# Designing an antibody against a MoaD/ThiS family protein

Target, a MoaD/ThiS family protein: MALRIKLFGTLAHLAKTHELNIKLEREKPIGEILREYIPNYDKLKDVIIIVNGLRVNEEFLVKEGDEIKVFPVISGG

Starting antibody Fv, numbered sequentially along each chain: VH: EVKLVESGPELKKPGETVKISCKASGFTLTYSLINWVKQAPGKGLKWMGWILTYDGMTTYADDFKGRFAFSLETSASTAYLQINNLKNEDTATYFCARGLGRNTAFAYWGQGTTLTVSS VL: DIVMTQAPATLSVTPGDRVSLSCRASQSISRSLYWYQQKSHESPRLLLKYASESLSGIPSRFSGSGSGSDFTLTINSVEPEDVGMYYCQNHYPDPLTFGGGTKLEIK

The two are predicted to dock like this:
């Protein structure tokens, strides 16, 4: 069973995919995973991370079987 | 500039329905979490939940599951809070607030909508 | 749910005083703690993020400290315009919870 991360908007373009499927040996902070798999992740202004319907920060530990969606934050102006 | 403007004060009776609006300007209502916060008279702040502007996904705090509904009208850059079957304890000021993504800090708040529910 | 406990409930001070407001979380929230100020009849205003990070437009007299479960907001020299309510907020994961608030008033 893999960790599945749906990527939206510019995140999908940067990662050249709308979905990451990642094998985890143990729980890891979601921010570590995003930095590893999304080119130039740290240069993004902001993102919204939803895990199992809950908004979380980058330190939140994720595991295989979690449903993850990541959205770019687009500021008006 | 980012700005949230809420609809005006409401006076209602128990059993009625109210719909409070929160109009956004100065940002694109595409990928935002719009939060709602209740403050009863003389009381503290209570988080009610959020709506994701991308697809209308919602989360409600436990105390606000049921009679409360968040919705969006993206063409009007407006979020809504609807409260059905109003009760006296719904008397409060209701704020909308925009979270900043990675750390959903509420940096932008509406001015608040005062709701009075009395017979 | 993470319970946020603020103390004292009311703090009566003289302008120029250095004051400290306590916020305690029922479990560790690392540094996922935010402080808000709410003046009478106004909406809340974000003062500090991540327990201690300053924000543009917020007077430097406001500072924060703490990590884990025990946090402090310090006002180095209280001004009359600082009168109001101060709330801490956890937002580690949902549900987001606010503390009960500390009222700051001038004696």
């Amino acid at each position: 069973m893999a960790l599945r991360i749906k990527l939206f908007g510019t995140l999908a373009h940067l990662a050249k995919t709308h979905e990451l499927n990642i094998k985890l040996e143990r729980e890891k902070p979601i921010g570590e995973i995003l930095r590893e798999y999304i080119p130039n992740y740290d240069k993004l202004k902001d993102v919204i991370i939803i895990v199992n319907g809950l908004r979380v920060n980058e330190e939140f530990l994720v595991k295989e079987g979690d449903e993850i969606k990541v959205f770019p934050v687009i500021s008006g102006g | 500039e980012v700005k949230l403007v809420e609809s005006g004060p409401e006076l209602k009776k128990p059993g009625e329905t109210v719909k409070i609006s929160c109009k956004a300007s100065g940002f694109t209502l595409t990928y935002s979490l719009i939060n709602w916060v209740k403050q009863a008279p003389g009381k503290g702040l209570k988080w009610m939940g959020w709506i994701l502007t991308y697809d209308g996904m919602t989360t409600y705090a436990d105390d606000f599951k049921g009679r409360f509904a968040f919705s969006l009208e993206t063409s009007a850059s407006t979020a809504y809070l609807q409260i059905n079957n109003l009760k006296n304890e719904d008397t409060a000021t209701y704020f909308c607030a925009r979270g900043l993504g990675r750390n959903t800090a509420f940096a932008y708040w509406g001015q608040g909508t005062t709701l009075t529910v009395s017979s | 749910d993470i319970v946020m406990t603020q103390a004292p409930a009311t703090l009566s001070v003289t302008p120029g005083d250095r004051v400290s407001l306590s916020c305690r979380a029922s479990q560790s929230i690392s540094r996922s703690l935010y402080w808000y100020q709410q003046k009478s009849h106004e909406s809340p205003r974000l003062l500090l993020k991540y327990a201690s990070e300053s924000l543009s437009g917020i007077p430097s007299r406001f500072s924060g400290s703490g990590s884990g479960s025990d946090f402090t907001l310090t006002i180095n020299s209280v001004e009359p315009e600082d009168v109001g309510m101060y709330y801490c907020q956890n937002h580690y994961p949902d549900p987001l919870t606010f503390g009960g608030g500390t009222k700051l008033e001038i004696k």

All structures and outcomes here are computed predictions, untested by experiment.

## Round 1

Two substitutions come together: heavy-chain Phe27 to Tyr in CDR-H1, and light-chain Pro93 to Glu in CDR-L3. The old residues rest against the target's Gly76 and Phe60, respectively.

The pair ranks worse, so the starting antibody remains the working design. Both new residues keep those partners, but light-chain Asp94 loses its salt bridge to target Arg55. A charge beside a hydrophobic ring may be unwelcome, though neither substitution is tested alone.

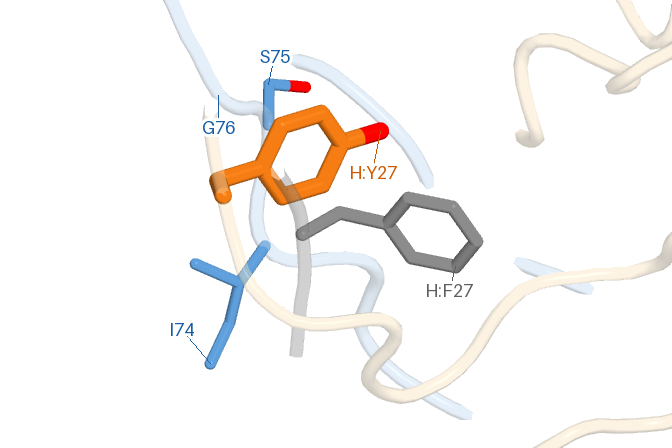
Heavy-chain Phe27 to Tyr near target Ile74, Ser75 and Gly76, with the old side chain gray, the new one orange and target residues blue. Throughout, dashed lines are the polar contacts of just the one model drawn; the discussion ignores those that don't recur across predictions.

## Round 2

Light-chain Ser30, which grazes target Glu59 from CDR-L1, changes to Ala.

Predicted affinity is essentially unchanged, and Ser stays. Ala makes no lasting contact, so the hydroxyl seems to contribute little at this stage.

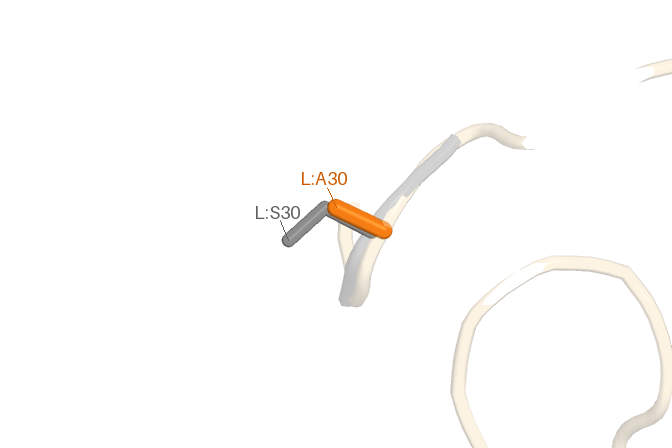
Light-chain Ser30 to Ala, with the old binder overlaid on the new pose and no target residue near enough to draw.

## Round 3

Heavy-chain Asn103 to Ser alters a CDR-H3 residue with no stable target contact. It accompanies light-chain Pro93 to Val, beside target Phe60.

The calculation favors the pair, and both enter the working design. Ser103 brushes target Arg55 and Asn57, while Val93 meets a hydrophobic patch of Leu54, Val56 and Phe60. Heavy-chain Arg102 rearranges its contacts, and the salt bridge from light-chain Asp94 disappears. Broader packing could help, but the credit cannot be divided.

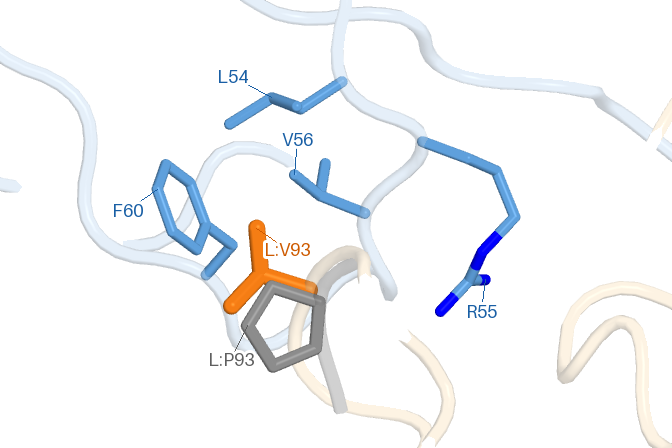
Light-chain Pro93 to Val beside target Leu54, Arg55, Val56 and Phe60.

## Round 4

Light-chain Asp94 changes to Ser. This CDR-L3 aspartate lies against target Leu54 and Arg55 and hydrogen-bonds to the Arg55 backbone.

Predicted affinity falls sharply, and Asp is retained. Ser preserves the hydrogen bonds but loses the packing. It also removes a negative charge near Arg55, which may matter even without a persistent salt bridge.

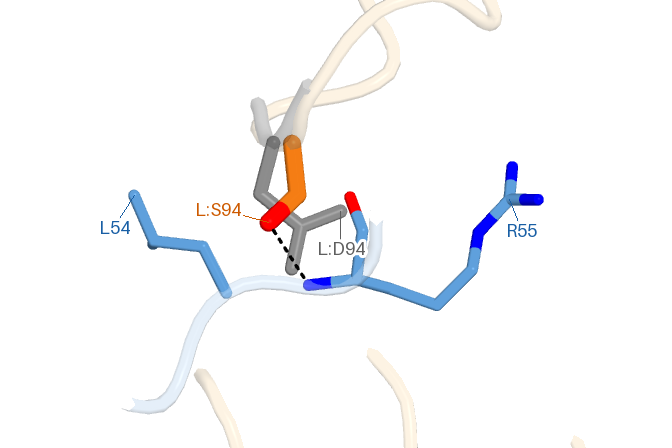
Light-chain Asp94 to Ser next to target Leu54 and Arg55.

## Round 5

The substitutions are heavy-chain Leu33 to Glu in CDR-H1 and light-chain Leu96 to Phe in CDR-L3. Both leucines touch target Arg55, and Leu33 also touches Ile48.

Together they are predicted to improve binding, and both are carried forward. Glu33 forms a salt bridge with Arg55, Phe96 lies against it, and the backbone of heavy-chain Gly101 gains a hydrogen bond to it. A carboxylate and an aromatic ring are both natural partners for arginine, so either could contribute.

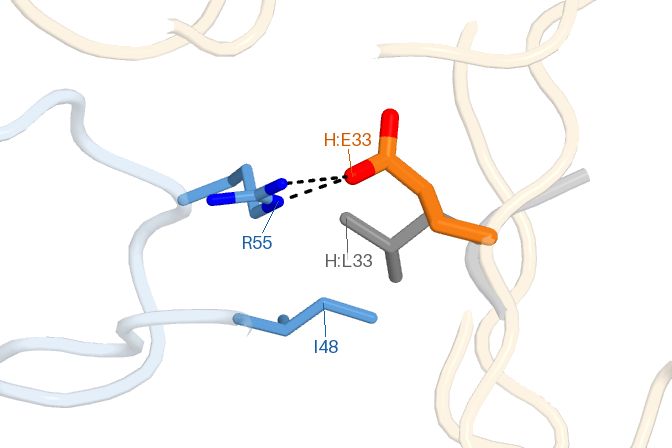
Heavy-chain Leu33 to Glu near target Ile48 and Arg55.

## Round 6

Light-chain Val93 to Pro restores the starting residue where Val meets target Leu54, Val56 and Phe60.

The design ranks about the same, and Val stays. Pro now reaches the same patch, suggesting that either compact nonpolar residue serves. This also cautions against crediting Val alone for round 3.

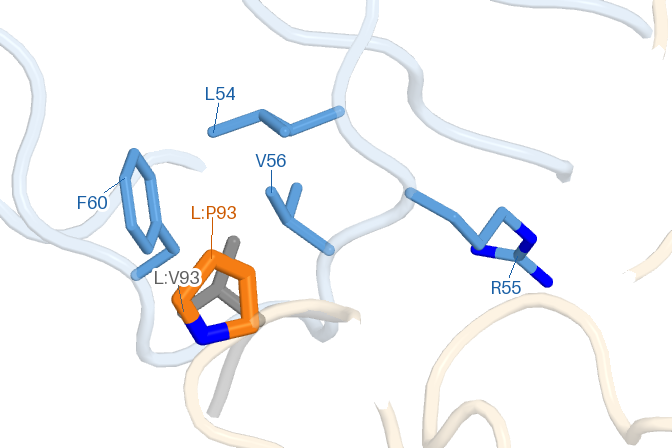
Light-chain Val93 to Pro beside target Leu54, Arg55, Val56 and Phe60.

## Round 7

Heavy-chain Tyr54 to Phe is paired with light-chain Ser32 to Leu. Tyr54, in CDR-H2, contacts target Phe8 and Phe71, while Ser32, in CDR-L1, hydrogen-bonds to Asn57.

The calculation strongly disfavors the pair, and neither is kept. Phe54 holds Phe71 but loses Phe8. Leu32 presses against Asn57 and Glu59, replacing a hydrogen bond with nonpolar bulk on a polar surface. Either lost hydroxyl could account for the result.

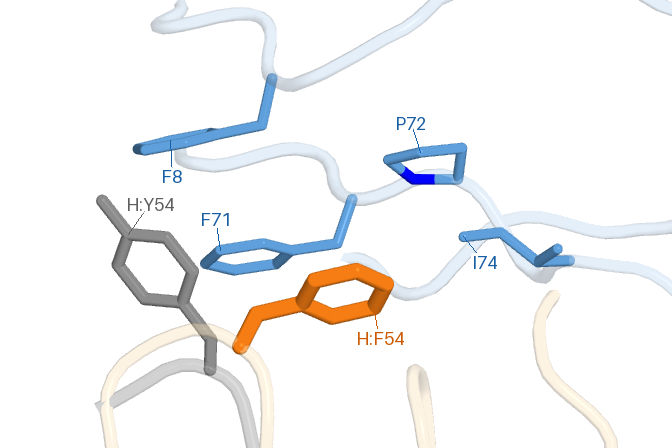
Heavy-chain Tyr54 to Phe near target Phe8, Phe71, Pro72 and Ile74.

## Round 8

Heavy-chain Glu33, which touches target Arg55 and forms a salt bridge with it, changes to Ile.

This ranks far worse, so Glu remains. Ile contacts both Ile48 and Arg55 but cannot pair with the arginine's charge. The extra hydrophobic contact apparently does not make up for the salt bridge.

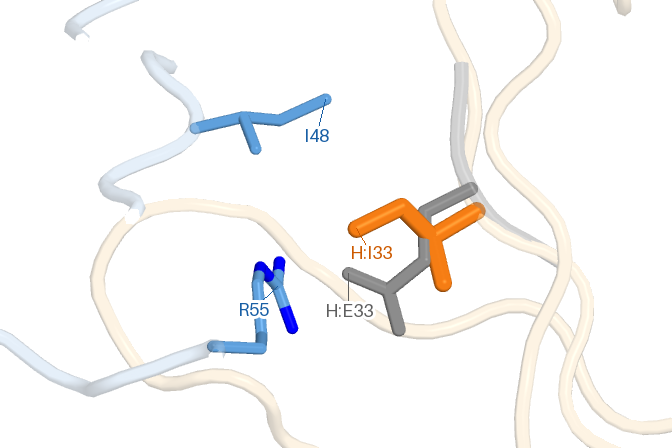
Heavy-chain Glu33 to Ile beside target Ile48 and Arg55.

## Round 9

Light-chain Asp94 to Trp revisits the residue that sits against target Leu54 and Arg55 and bonds to the Arg55 backbone.

The substitution is predicted to impair binding severely and is dropped. Trp touches only Leu54, while neighboring light-chain Tyr92 loses target Phe60 and Leu61. The large ring probably disturbs the loop. Since little Ser is also costly, the shared loss of the carboxylate may matter too.

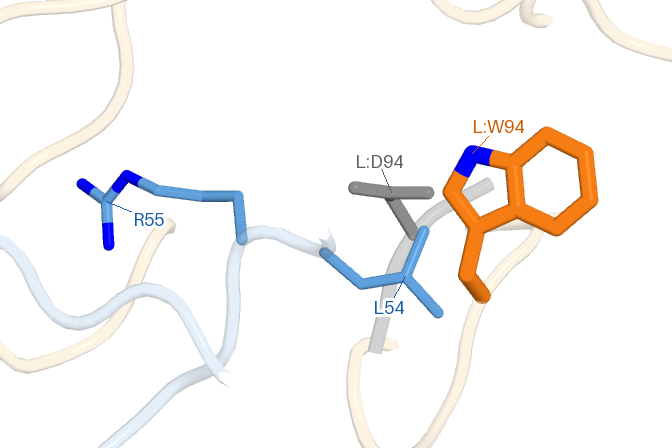
Light-chain Asp94 to Trp next to target Leu54 and Arg55.

## Round 10

Heavy-chain Tyr54, against target Phe8 and Phe71, changes to Glu, and heavy-chain Arg102 changes to His. From CDR-H3, Arg102 hydrogen-bonds to the backbones of target Tyr41 and Leu44, engages Asp46 and Val47, and forms a salt bridge with Glu58.

Predicted affinity falls, and the pair is set aside. Glu54 loses Phe8. His102 still contacts Asp46, Val47 and Glu58, but gives up Tyr41, Leu44 and the salt bridge, plausibly because it is shorter and mostly uncharged. Either change could be responsible.

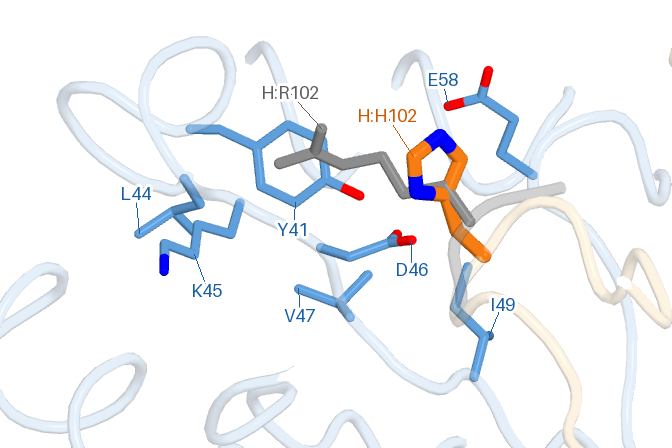
Heavy-chain Arg102 to His among target residues including Tyr41, Leu44, Asp46, Val47 and Glu58.

## Round 11

Light-chain Arg31 to Tyr and Ser32 to Pro alter adjacent CDR-L1 positions. Arg31 forms a salt bridge with target Glu59, and Ser32 hydrogen-bonds to Asn57.

The combination is disfavored by the calculation, leaving the working design intact. Tyr31 offers Glu59 a hydrogen bond but no countercharge. Pro32 touches Asn57 and Glu59 without bonding to them, although light-chain Tyr50 picks up a bond to Asn57. Several heavy-chain contacts also vanish, so the cost may extend beyond this loop.

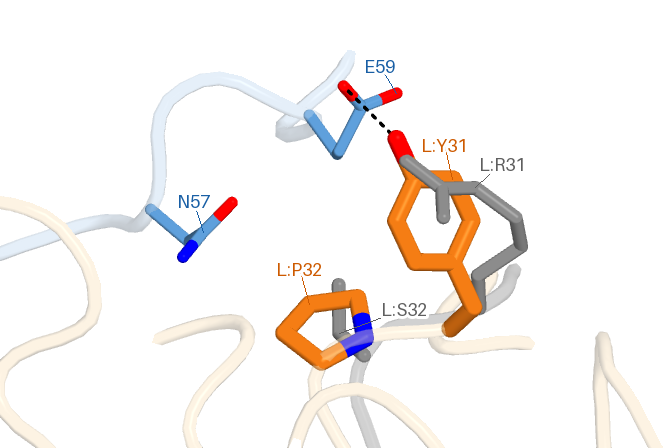
Light-chain Arg31 to Tyr and Ser32 to Pro facing target Asn57 and Glu59.

## Round 12

Heavy-chain Leu100 changes to Arg in CDR-H3, where it has only glancing contact with target Asp46 and Arg55.

The variant ranks worse, and Leu stays. Arg remains just as peripheral, forming no salt bridge with Asp46, and light-chain Tyr34 loses a hydrogen bond to target Asn57. Repulsion from Arg55 is possible, but the contacts give no clear explanation.

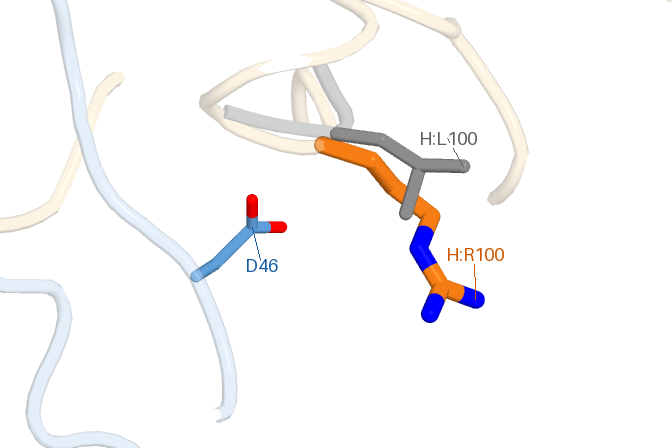
Heavy-chain Leu100 to Arg near target Asp46.

## Round 13

Heavy-chain Glu33 to Phe puts an aromatic ring in place of the carboxylate paired with target Arg55.

Predicted affinity drops steeply, and Glu is kept. Phe lies against Arg55, but the salt bridge is gone. As with Ile, contact alone seems a poor replacement for the opposite charge.

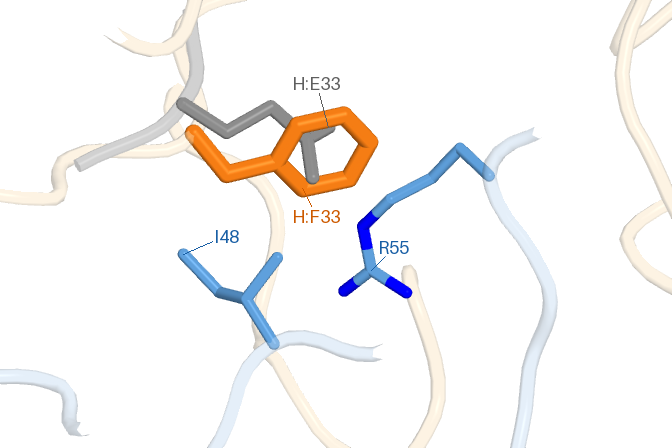
Heavy-chain Glu33 to Phe beside target Ile48 and Arg55.

## Round 14

Heavy-chain Leu52, a CDR-H2 residue nestled against target Ile48 and Phe71, changes to Asn.

This is predicted to improve binding, and Asn52 joins the working design. It only skims Ile48 and Phe71, while heavy-chain Glu33 shifts its packing from Arg55 to Ile48 and keeps its salt bridge. Asn's own contacts do not explain the gain, although a smaller, polar residue may let its neighbors settle better.

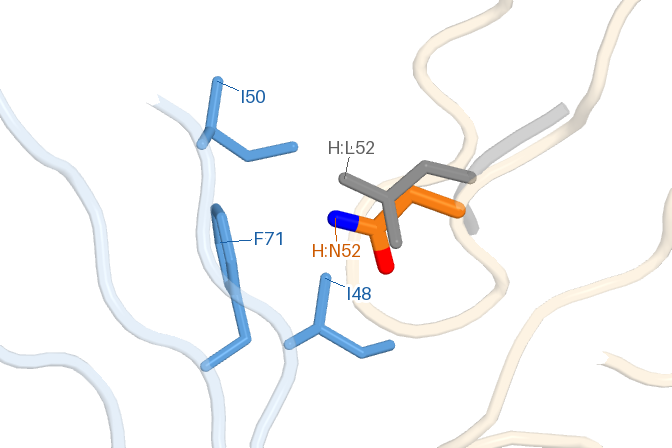
Heavy-chain Leu52 to Asn near target Ile48, Ile50 and Phe71.

## Round 15

Heavy-chain Tyr54 changes to Trp. Tyr now contacts target Phe8, Phe71 and Pro72 and hydrogen-bonds to the backbone of Gly9.

The calculation disfavors Trp, so Tyr remains. Trp keeps Phe71 and Pro72 and bonds to the Pro72 backbone, but loses Phe8 and Gly9. Phe and Glu also missed Phe8, suggesting that tyrosine's shape and hydroxyl suit this site particularly well.

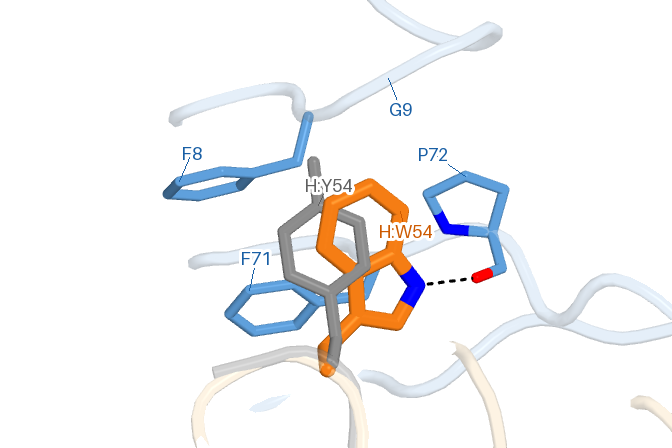
Heavy-chain Tyr54 to Trp among target Phe8, Gly9, Phe71 and Pro72.

## Round 16

Heavy-chain Glu33 to Leu and light-chain Val93 to Pro both restore starting residues. Glu33 touches target Ile48 and pairs with Arg55, while Val93 covers Leu54, Val56 and Phe60.

The pair ranks much worse and is discarded. Pro93 keeps the same partners, whereas Leu33 touches Ile48 and Arg55 without a salt bridge. Pro alone made little difference in round 6, and Ile and Phe at position 33 were each costly, so losing Glu33 is the likely cause.

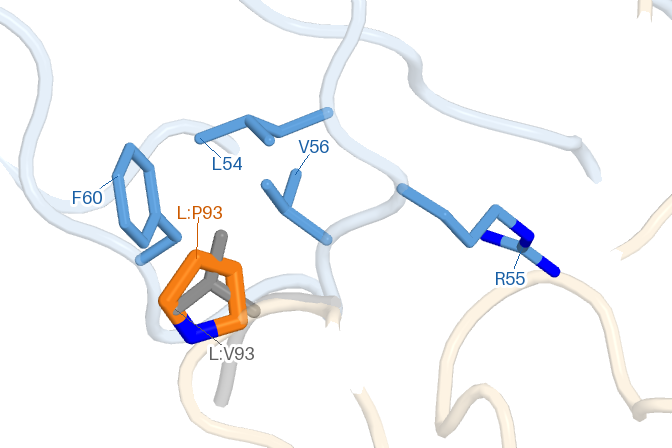
Light-chain Val93 to Pro beside target Leu54, Arg55, Val56 and Phe60.

## Round 17

Heavy-chain Thr104 to Trp in CDR-H3 accompanies light-chain Tyr92 to Trp in CDR-L3. Thr104 sits against target Arg55 and Asn57. Tyr92 touches Phe60 and hydrogen-bonds to the backbones of Asn57 and Leu61.

Predicted affinity falls a long way, and neither is adopted. Trp104 contacts Arg55 and Val56 and bonds to the Val47 backbone. Trp92 spreads over Asn57, Glu59 and Phe60 but loses Leu61. Backbone hydrogen bonds from heavy-chain Gly101 and Arg102 also break, so crowding by one or both rings is plausible.

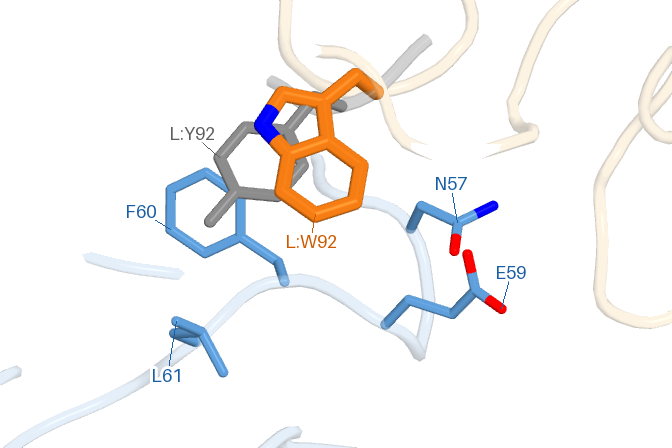
Light-chain Tyr92 to Trp near target Asn57, Glu59, Phe60 and Leu61.

## Round 18

Heavy-chain Tyr54 to Met is combined with heavy-chain Gly101 to Gln. Tyr54 engages target Phe8, Gly9, Phe71 and Pro72, and the backbone of Gly101, in CDR-H3, hydrogen-bonds to Arg55.

The calculation strongly disfavors this pair, and the working design stands. Met54 loses Phe8 and Gly9. Gln101 gives up the Arg55 bond for faint contact with Lys45 and Asp46, while heavy-chain Arg102 loses Val47. The loop may need glycine's flexibility, but the two effects cannot be separated.

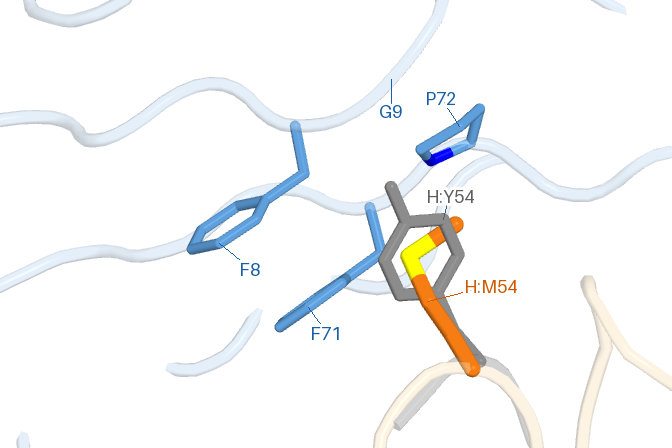
Heavy-chain Tyr54 to Met among target Phe8, Gly9, Phe71 and Pro72.

## The final design

The best design overall comes from round 14. It carries heavy-chain Glu33, Asn52 and Ser103 with light-chain Val93 and Phe96. It ranks far better than the start, and its interface is predicted with confidence.

Final sequence: VH: EVKLVESGPELKKPGETVKISCKASGFTLTYSEINWVKQAPGKGLKWMGWINTYDGMTTYADDFKGRFAFSLETSASTAYLQINNLKNEDTATYFCARGLGRSTAFAYWGQGTTLTVSS VL: DIVMTQAPATLSVTPGDRVSLSCRASQSISRSLYWYQQKSHESPRLLLKYASESLSGIPSRFSGSGSGSDFTLTINSVEPEDVGMYYCQNHYVDPFTFGGGTKLEIK

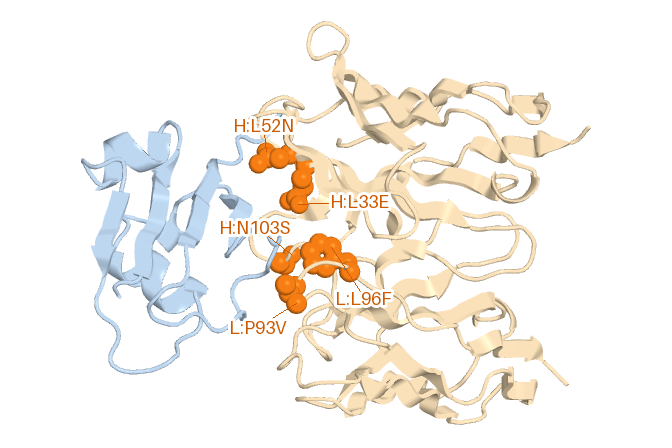
The whole final complex, with the target pale blue, the antibody pale orange and side chains that differ from the start as orange spheres.

## What this target wants from a binder

The predictions favor building around target Arg55. The clearest preferences are for Glu at heavy-chain 33, which forms the salt bridge, and Asp at light-chain 94, which bonds to the arginine's backbone. Heavy-chain Trp50, Gly101 and Thr104 and light-chain Phe96 complete its surroundings.

At target Phe8, Gly9, Phe71 and Pro72, the calculations prefer Tyr at heavy-chain 54, with Asn rather than Leu nearby at 52. The patch of Leu54, Val56 and Phe60 accepts a compact nonpolar residue, Val or Pro, at light-chain 93.

Paired substitutions give more tentative support to the remaining polar contacts. These are heavy-chain Arg102 reaching from target Tyr41 to Asp46 and Glu58, light-chain Arg31 opposite Glu59, light-chain Ser32 bonding to Asn57, and light-chain Tyr92 bonding to the Leu61 backbone.

The predictions argue against hydrophobic residues at heavy-chain 33, removing the acid at light-chain 94, and Arg at heavy-chain 100. They also discourage added bulk in the central loops, where new contacts can come at the expense of existing hydrogen bonds.